User: The target is a phosphoribosyltransferase from Atribacterota.

Target sequence: MGGSQEGTLVERISWDDFAARVQVLLPLLQGWNPDCIVAVNAEGLLLGGLVNRILQKEVRTMGVREEPWEILWEGIGNLQGKRVAMVSGRFLRESTQEKIEAFLKDRGALSVLKMVILGRKGDYSCFPEKTEKTLFPWEEHATR

Starting binder sequence: MSEIVSEMLEVIEEMIIENKVNDESIKDFGDFALLAFEAGVTGVNYDDELLEMVEKIKEKYLQ

Here is the predicted structure of the unmutated complex.
Amino acid sequence: MGGSQEGTLVERISWDDFAARVQVLLPLLQGWNPDCIVAVNAEGLLLGGLVNRILQKEVRTMGVREEPWEILWEGIGNLQGKRVAMVSGRFLRESTQEKIEAFLKDRGALSVLKMVILGRKGDYSCFPEKTEKTLFPWEEHATR
Amino acid sequence: MSEIVSEMLEVIEEMIIENKVNDESIKDFGDFALLAFEAGVTGVNYDDELLEMVEKIKEKYLQ
Repeated sequence: MGGSQEGTLVERISWDDFAARVQVLLPLLQGWNPDCIVAVNAEGLLLGGLVNRILQKEVRTMGVREEPWEILWEGIGNLQGKRVAMVSGRFLRESTQEKIEAFLKDRGALSVLKMVILGRKGDYSCFPEKTEKTLFPWEEHATR
Repeated sequence: MSEIVSEMLEVIEEMIIENKVNDESIKDFGDFALLAFEAGVTGVNYDDELLEMVEKIKEKYLQ
């Protein structure tokens, strides 16, 4: 099929922009002072690793699928009385964030701060102005 | 660097599925993320070091 599909422009966040926005996230997270981080999916866990390295916060993880909704794996355990910050890289629907929050509160979390890199949802977003079609700096074109 | 970070994310996903994420691996992911972050900010090419980290993590956890 010729070339008519090749002209679609795809917006990509530069590494410089990504780094600058993550640098704003870290002080906000430190100021909120969670007892632990709940990292969602692989991108959240990479960010959670960074937070662990810089802020020395405990990290627990879960993997979810949005459609159909499923917790694929979790290493959350007991969160009784804990203040937790949920971190996610990729856009998560508001309904998915609410389901994760409910799960964490069922495990005893006192409060849940929702931090995302991309999208308008959550308590804080690094790129609230970007859409789900935006590529992160490390994403190659459309191989996934 | 983009392809290397993408490969690291695939490794993390596999470790999640295989229930191999633990406190030690989180620190290893943090070391990778910190160097990748520095590379992005400074423009210094750390591709060889980043790739070595990916291979070490694969060997350590996915053998």

Expert: All structures and binding effects discussed here are predicted by computation, not measured in a laboratory.

User: The first trial is F29Y, in the binder's second helix, where F29 rests against target L45. Predicted gain, loss or no change?

Expert: A predicted loss. Y29 keeps L45 and reaches target G49, but binder V41 loses target A19, and binder E3 comes near the like-charged target E140. The added hydroxyl may be poorly accommodated on this nonpolar surface. The starting binder remains the parent sequence.

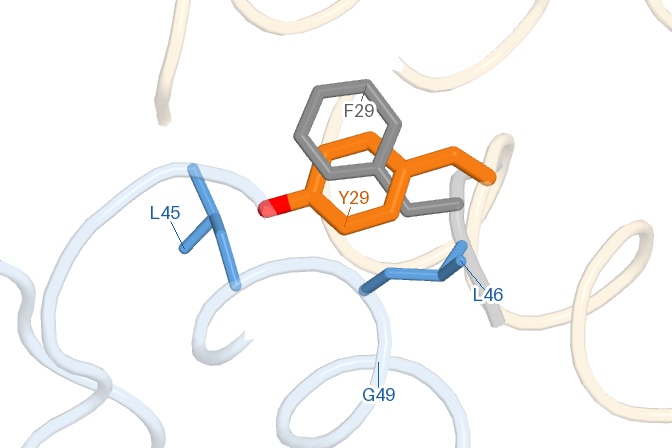
F29Y near target L45, L46 and G49, with the old side chain in gray, the new one in orange and target residues in blue. These views use one predicted model apiece and draw its polar contacts as dashes; the text counts only contacts that most of the models share.

User: F29T replaces the same ring on target L45 with a small, branched side chain. Is that expected to be good or bad for binding?

Expert: Good, in the prediction. T29 touches target L45 and L46. Binder E13 gains target A42 and binder F32 gains L46, while binder I16 loses L45 and binder V41 loses A19. The smaller residue may let the helices settle differently. F29T joins the parent sequence.

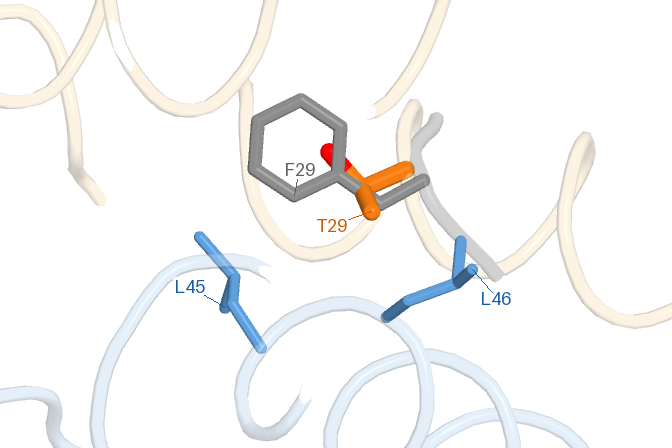
F29T beside target L45 and L46.

User: Binder A33, in the second helix, sits against target L46 and L50. Is A33E predicted to strengthen or weaken binding?

Expert: Predicted to weaken it greatly. The variant has no reliable bound arrangement, so there are no new contacts to describe. Glutamate probably forces both bulk and an unpaired charge against the leucines. A33 stays.

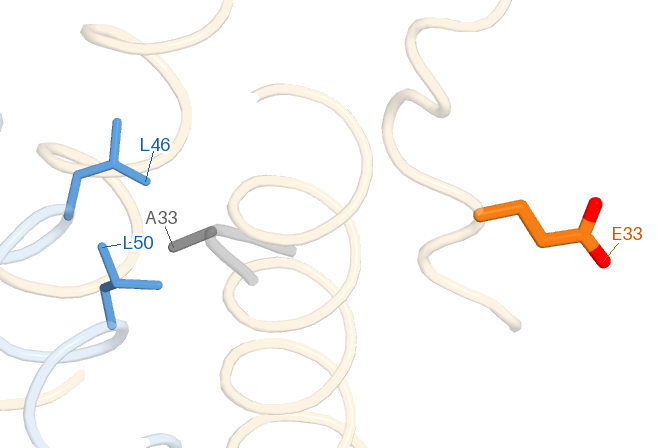
A33E laid onto the parent's pose, with target L46 and L50.

User: M1, in the loop at the binder's N-terminus, lies on target W15. Gain, loss or no change from M1L?

Expert: A large predicted loss, again without a trustworthy placement of the binder. Leucine is also hydrophobic, but its branched shape may fit the tryptophan ring less well than flexible methionine does. M1 stays.

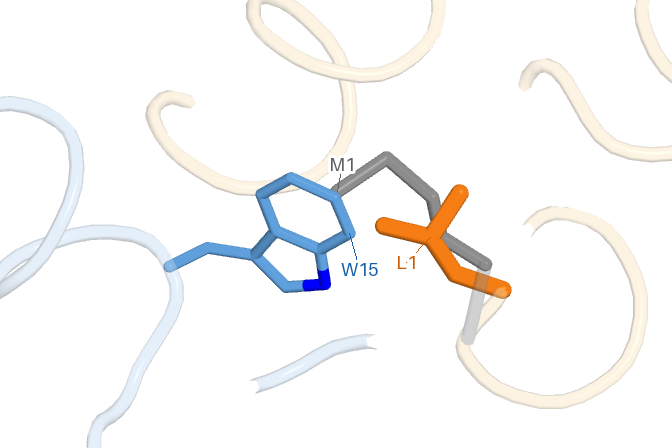
M1L with target W15.

User: M1Q puts an unbranched, polar side chain in place of that methionine on target W15. Good or bad for binding?

Expert: Very bad, by the prediction. Q1 still touches W15, and binder E13 loses target A42, which hardly explains so large a drop. Taken with M1L, it suggests that the site needs both methionine's shape and its nonpolar character. M1 is kept.

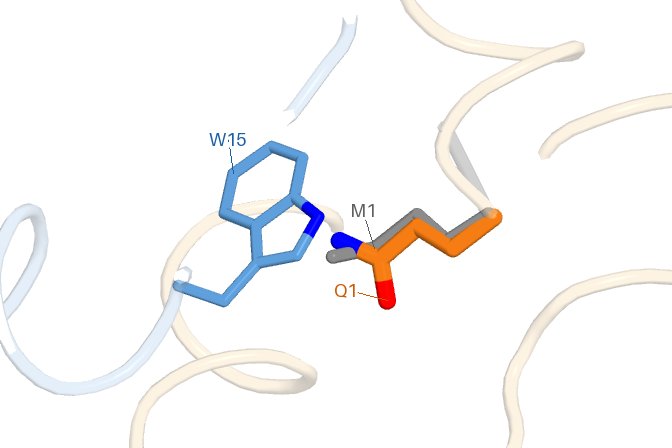
M1Q with target W15.

User: Binder F37, in the second helix, contacts target A19, V22, Q23 and L50. Is F37Y predicted to strengthen or weaken binding?

Expert: Neither; predicted binding stays about the same. Y37 gives up A19, keeps the others and reaches target L26 and I54. The patch seems broad enough for the ring to shift without a net benefit. The parent keeps F37.

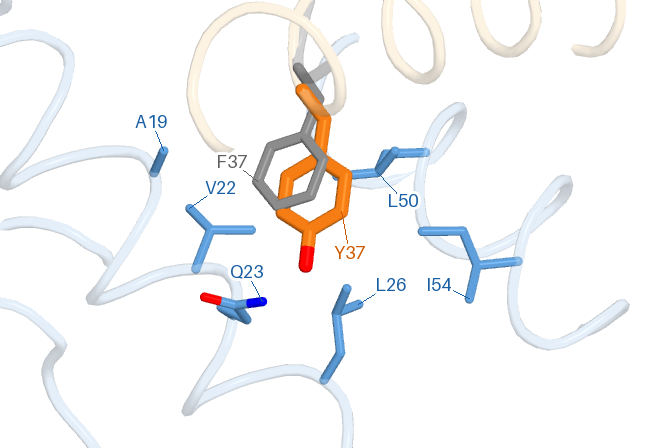
F37Y among target A19, V22, Q23, L26, L50 and I54.

User: In the parent sequence, I16 of the first helix leans on target W73. Gain, loss or no change from I16A?

Expert: A predicted gain. A16 still touches W73, and now binder E13 and I17 do too, with E13 leaving target A42. Trimming the side chain probably lets this stretch of helix lie closer to the tryptophan. The parent sequence now carries F29T+I16A.

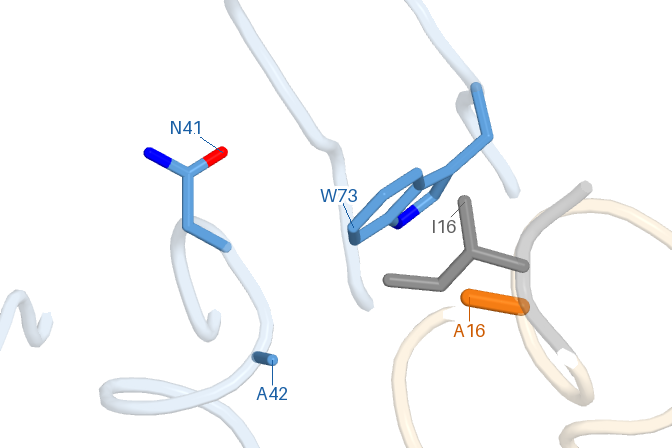
I16A near target N41, A42 and W73.

User: Binder T29 now touches target L46, and T29F would restore the original ring. Good or bad for binding?

Expert: Predicted to be good. F29 contacts target L45 instead, while binder V21 loses target T61 and binder F37 loses target L50. These contacts do not explain the improvement. Threonine is favored alongside I16 and phenylalanine alongside A16, so the two positions may be coupled, with the ring fitting better once position 16 is small. T29F is adopted, leaving I16A as the parent's only substitution.

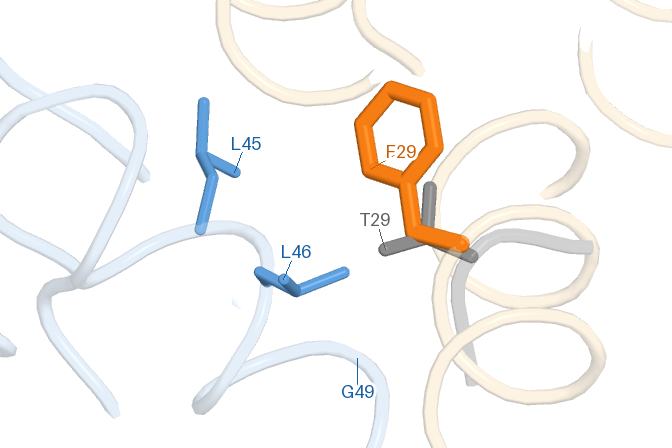
T29F near target L45, L46 and G49.

User: Binder L34, in the second helix, meets target L50, R53 and I54. Is L34Y predicted to strengthen or weaken binding?

Expert: Neither; the prediction hardly moves. Y34 holds L50 and R53 but lets go of I54. A ring can lie along an arginine side chain, which may make up for that. L34 stays.

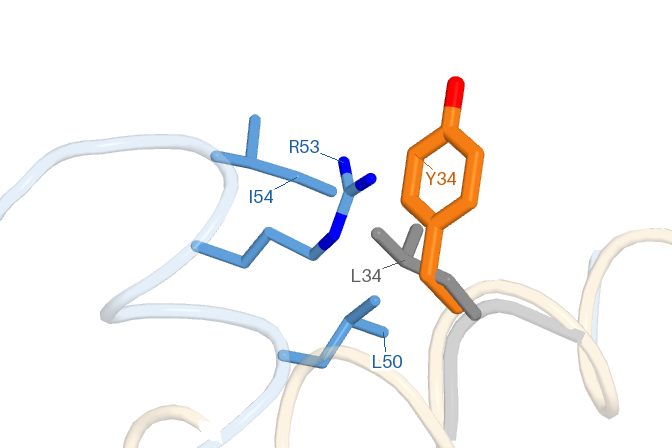
L34Y with target L50, R53 and I54.

User: Binder A16 touches target W73. Gain, loss or no change from A16V?

Expert: A predicted loss. V16 keeps W73, but binder E13 and I17 both lose it, and E13 returns to target A42. This resembles the arrangement with isoleucine, suggesting that a branched side chain props the helix away from the ring. A16 is kept.

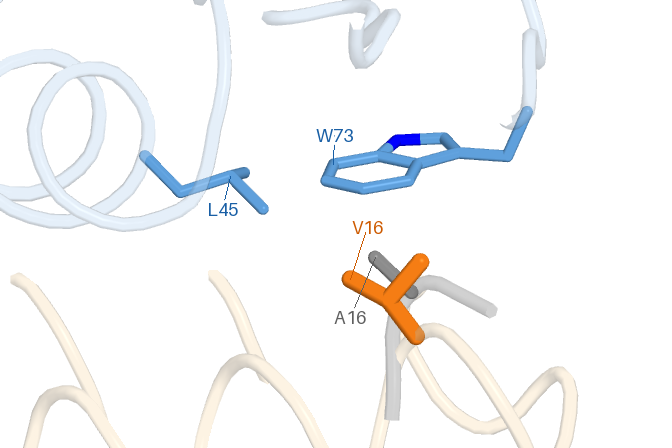
A16V near target L45 and W73.

User: E55, in the binder's third helix, has no lasting contact with the target. Is E55D good or bad for binding?

Expert: Neither good nor bad in the prediction. D55 also stays clear of the target, so shortening the side chain while keeping its charge probably goes unnoticed at the interface. E55 stays.

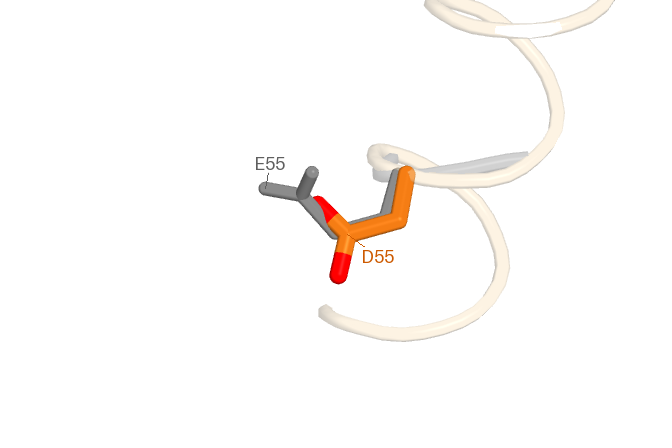
E55D, with no target residue close enough to draw.

User: Binder S6, in the first helix, hydrogen-bonds to the backbone of target W138. Is S6A predicted to strengthen or weaken binding?

Expert: Neither; predicted binding is about the same. Alanine has no hydroxyl for that bond and only grazes W138. The bond seems to add little, perhaps because water can satisfy the same groups. The parent keeps S6.

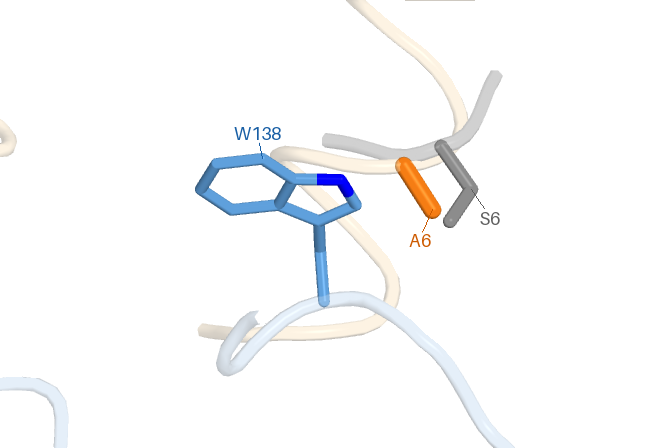
S6A beside target W138.

User: Binder V41, in the second helix, only brushes target D16 and A19. Gain, loss or no change from V41L?

Expert: No real change is predicted. L41 settles against target A19 and Q23. Binder S2 gains a hydrogen bond to target W15 and binder F37 regains target L50, while binder S6 loses its bond to target W138. The shifts may cancel or simply matter little. V41 stays.

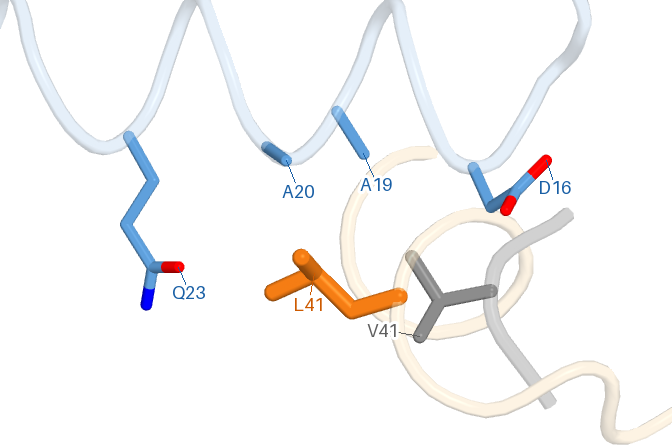
V41L near target D16, A19, A20 and Q23.

User: Binder I17, in the first helix, rests on target W73. Is I17L good or bad for binding?

Expert: Neither, according to the prediction. L17 keeps W73 and adds target L72. Either isomer seems to offer enough nonpolar surface to the tryptophan, and the extra contact brings no evident benefit. I17 stays.

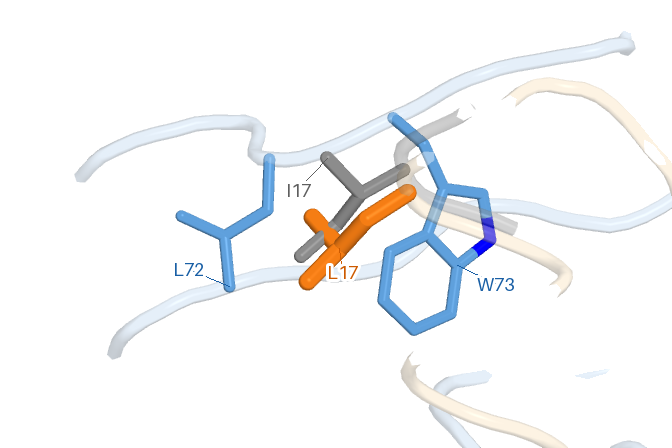
I17L with target L72 and W73.

User: Binder F37 now lies against target A19 and V22. Is F37L predicted to strengthen or weaken binding?

Expert: Neither; predicted binding holds about level. L37 keeps A19 and trades V22 for target W15 and F18. Together with F37Y, this suggests that the patch accepts various large, mostly nonpolar side chains, aromatic or not. F37 is retained.

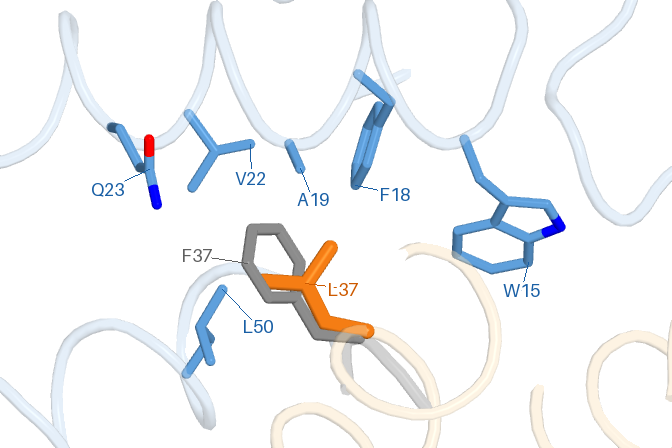
F37L among target W15, F18, A19, V22, Q23 and L50.

User: L34I moves the branch point of the binder leucine that touches target L50, R53 and I54. Gain, loss or no change?

Expert: Essentially no predicted change. Like tyrosine, I34 keeps L50 and R53 and loses I54. Binder K27 now lies against R53 and hydrogen-bonds to it through the backbone. Covering L50 and R53 may be enough here, whatever the exact shape. L34 stays.

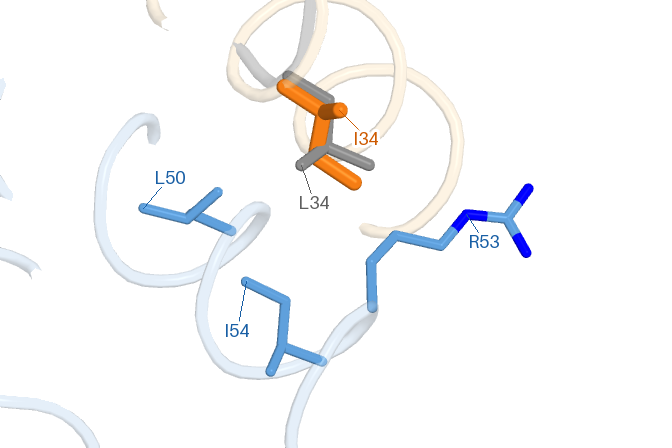
L34I with target L50, R53 and I54.

User: Binder E3, in the first helix, sits near target E140, another negative charge. Is E3A good or bad for binding?

Expert: Predicted to be neither. A3 removes the like-charge pairing and makes no persistent target contact. Any repulsion is probably weak, perhaps because water screens it. The parent keeps E3.

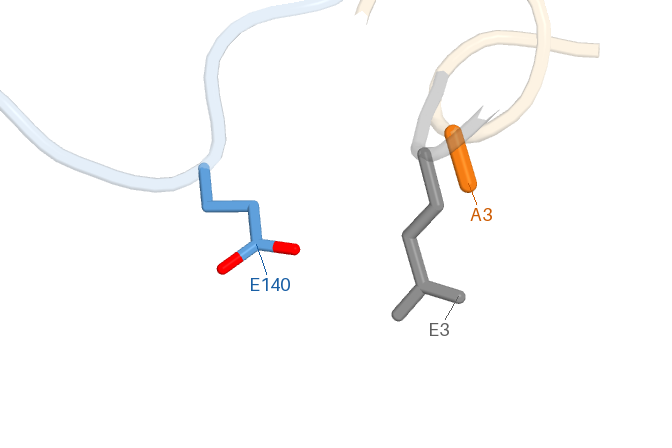
E3A with target E140.

User: A16Y puts an aromatic ring where the binder's alanine touches target W73. Is it predicted to strengthen or weaken binding?

Expert: Predicted to weaken it greatly. Y16 contacts target N41 and W73 and hydrogen-bonds to target T61, and binder F37 regains target L50. Yet binder E13 and I17 both lose W73, as they do with valine. The bulk probably wedges the helix away, costing more than the new contacts return. A16 stays.

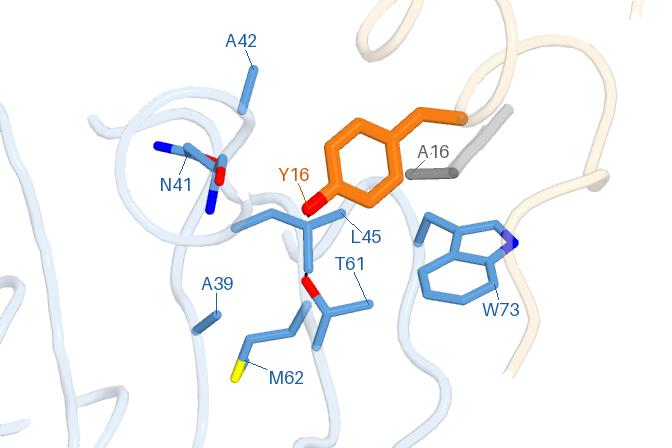
A16Y among target A39, N41, A42, L45, T61, M62 and W73.

User: Which design comes out best overall?

Expert: The starting binder with I16A alone, since F29T is later reversed. It is predicted to bind far better than the start, and its modelled interface is confident.

Final binder sequence: MSEIVSEMLEVIEEMAIENKVNDESIKDFGDFALLAFEAGVTGVNYDDELLEMVEKIKEKYLQ

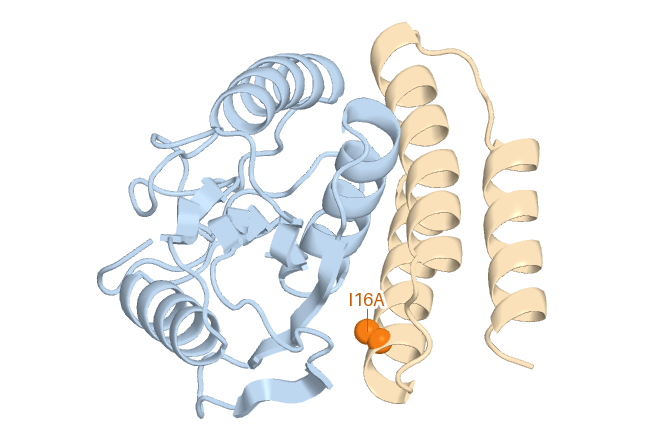
The final complex, with the target in pale blue, the binder in pale orange and the side chain that differs from the start as orange spheres.

User: What does this target want from a binder?

Expert: The predictions favor a mostly nonpolar face formed by two helices. On the first, binder L9 and I12 cover target A42 and L46, while binder S2, V5 and L9 meet target W138. On the second, binder I26 contacts target N52 and V59, binder F32 touches L46, and binder D31 forms a salt bridge with target R53. None of these binder residues is varied, so their importance is inferred from the model alone.

The clearest preferences are at binder positions 1, 16 and 33. The predictions favor methionine at 1 against target W15, over both leucine and glutamine. They favor alanine at 16, which seems to let binder E13 and I17 share target W73, and alanine over glutamate at 33, against target L46 and L50. With A16 in place, phenylalanine beats threonine at binder position 29, on target L45.

Binder positions 17, 34, 37 and 41 accept the other largely hydrophobic side chains tried, and the substitutions at 3, 6 and 55 make little predicted difference. The things to avoid are bulk at 16, a negative charge at 33, replacing M1 and, at least alongside I16, tyrosine at 29. Here the predictions reward a close fit of the whole helix more than extra contacts from a single side chain.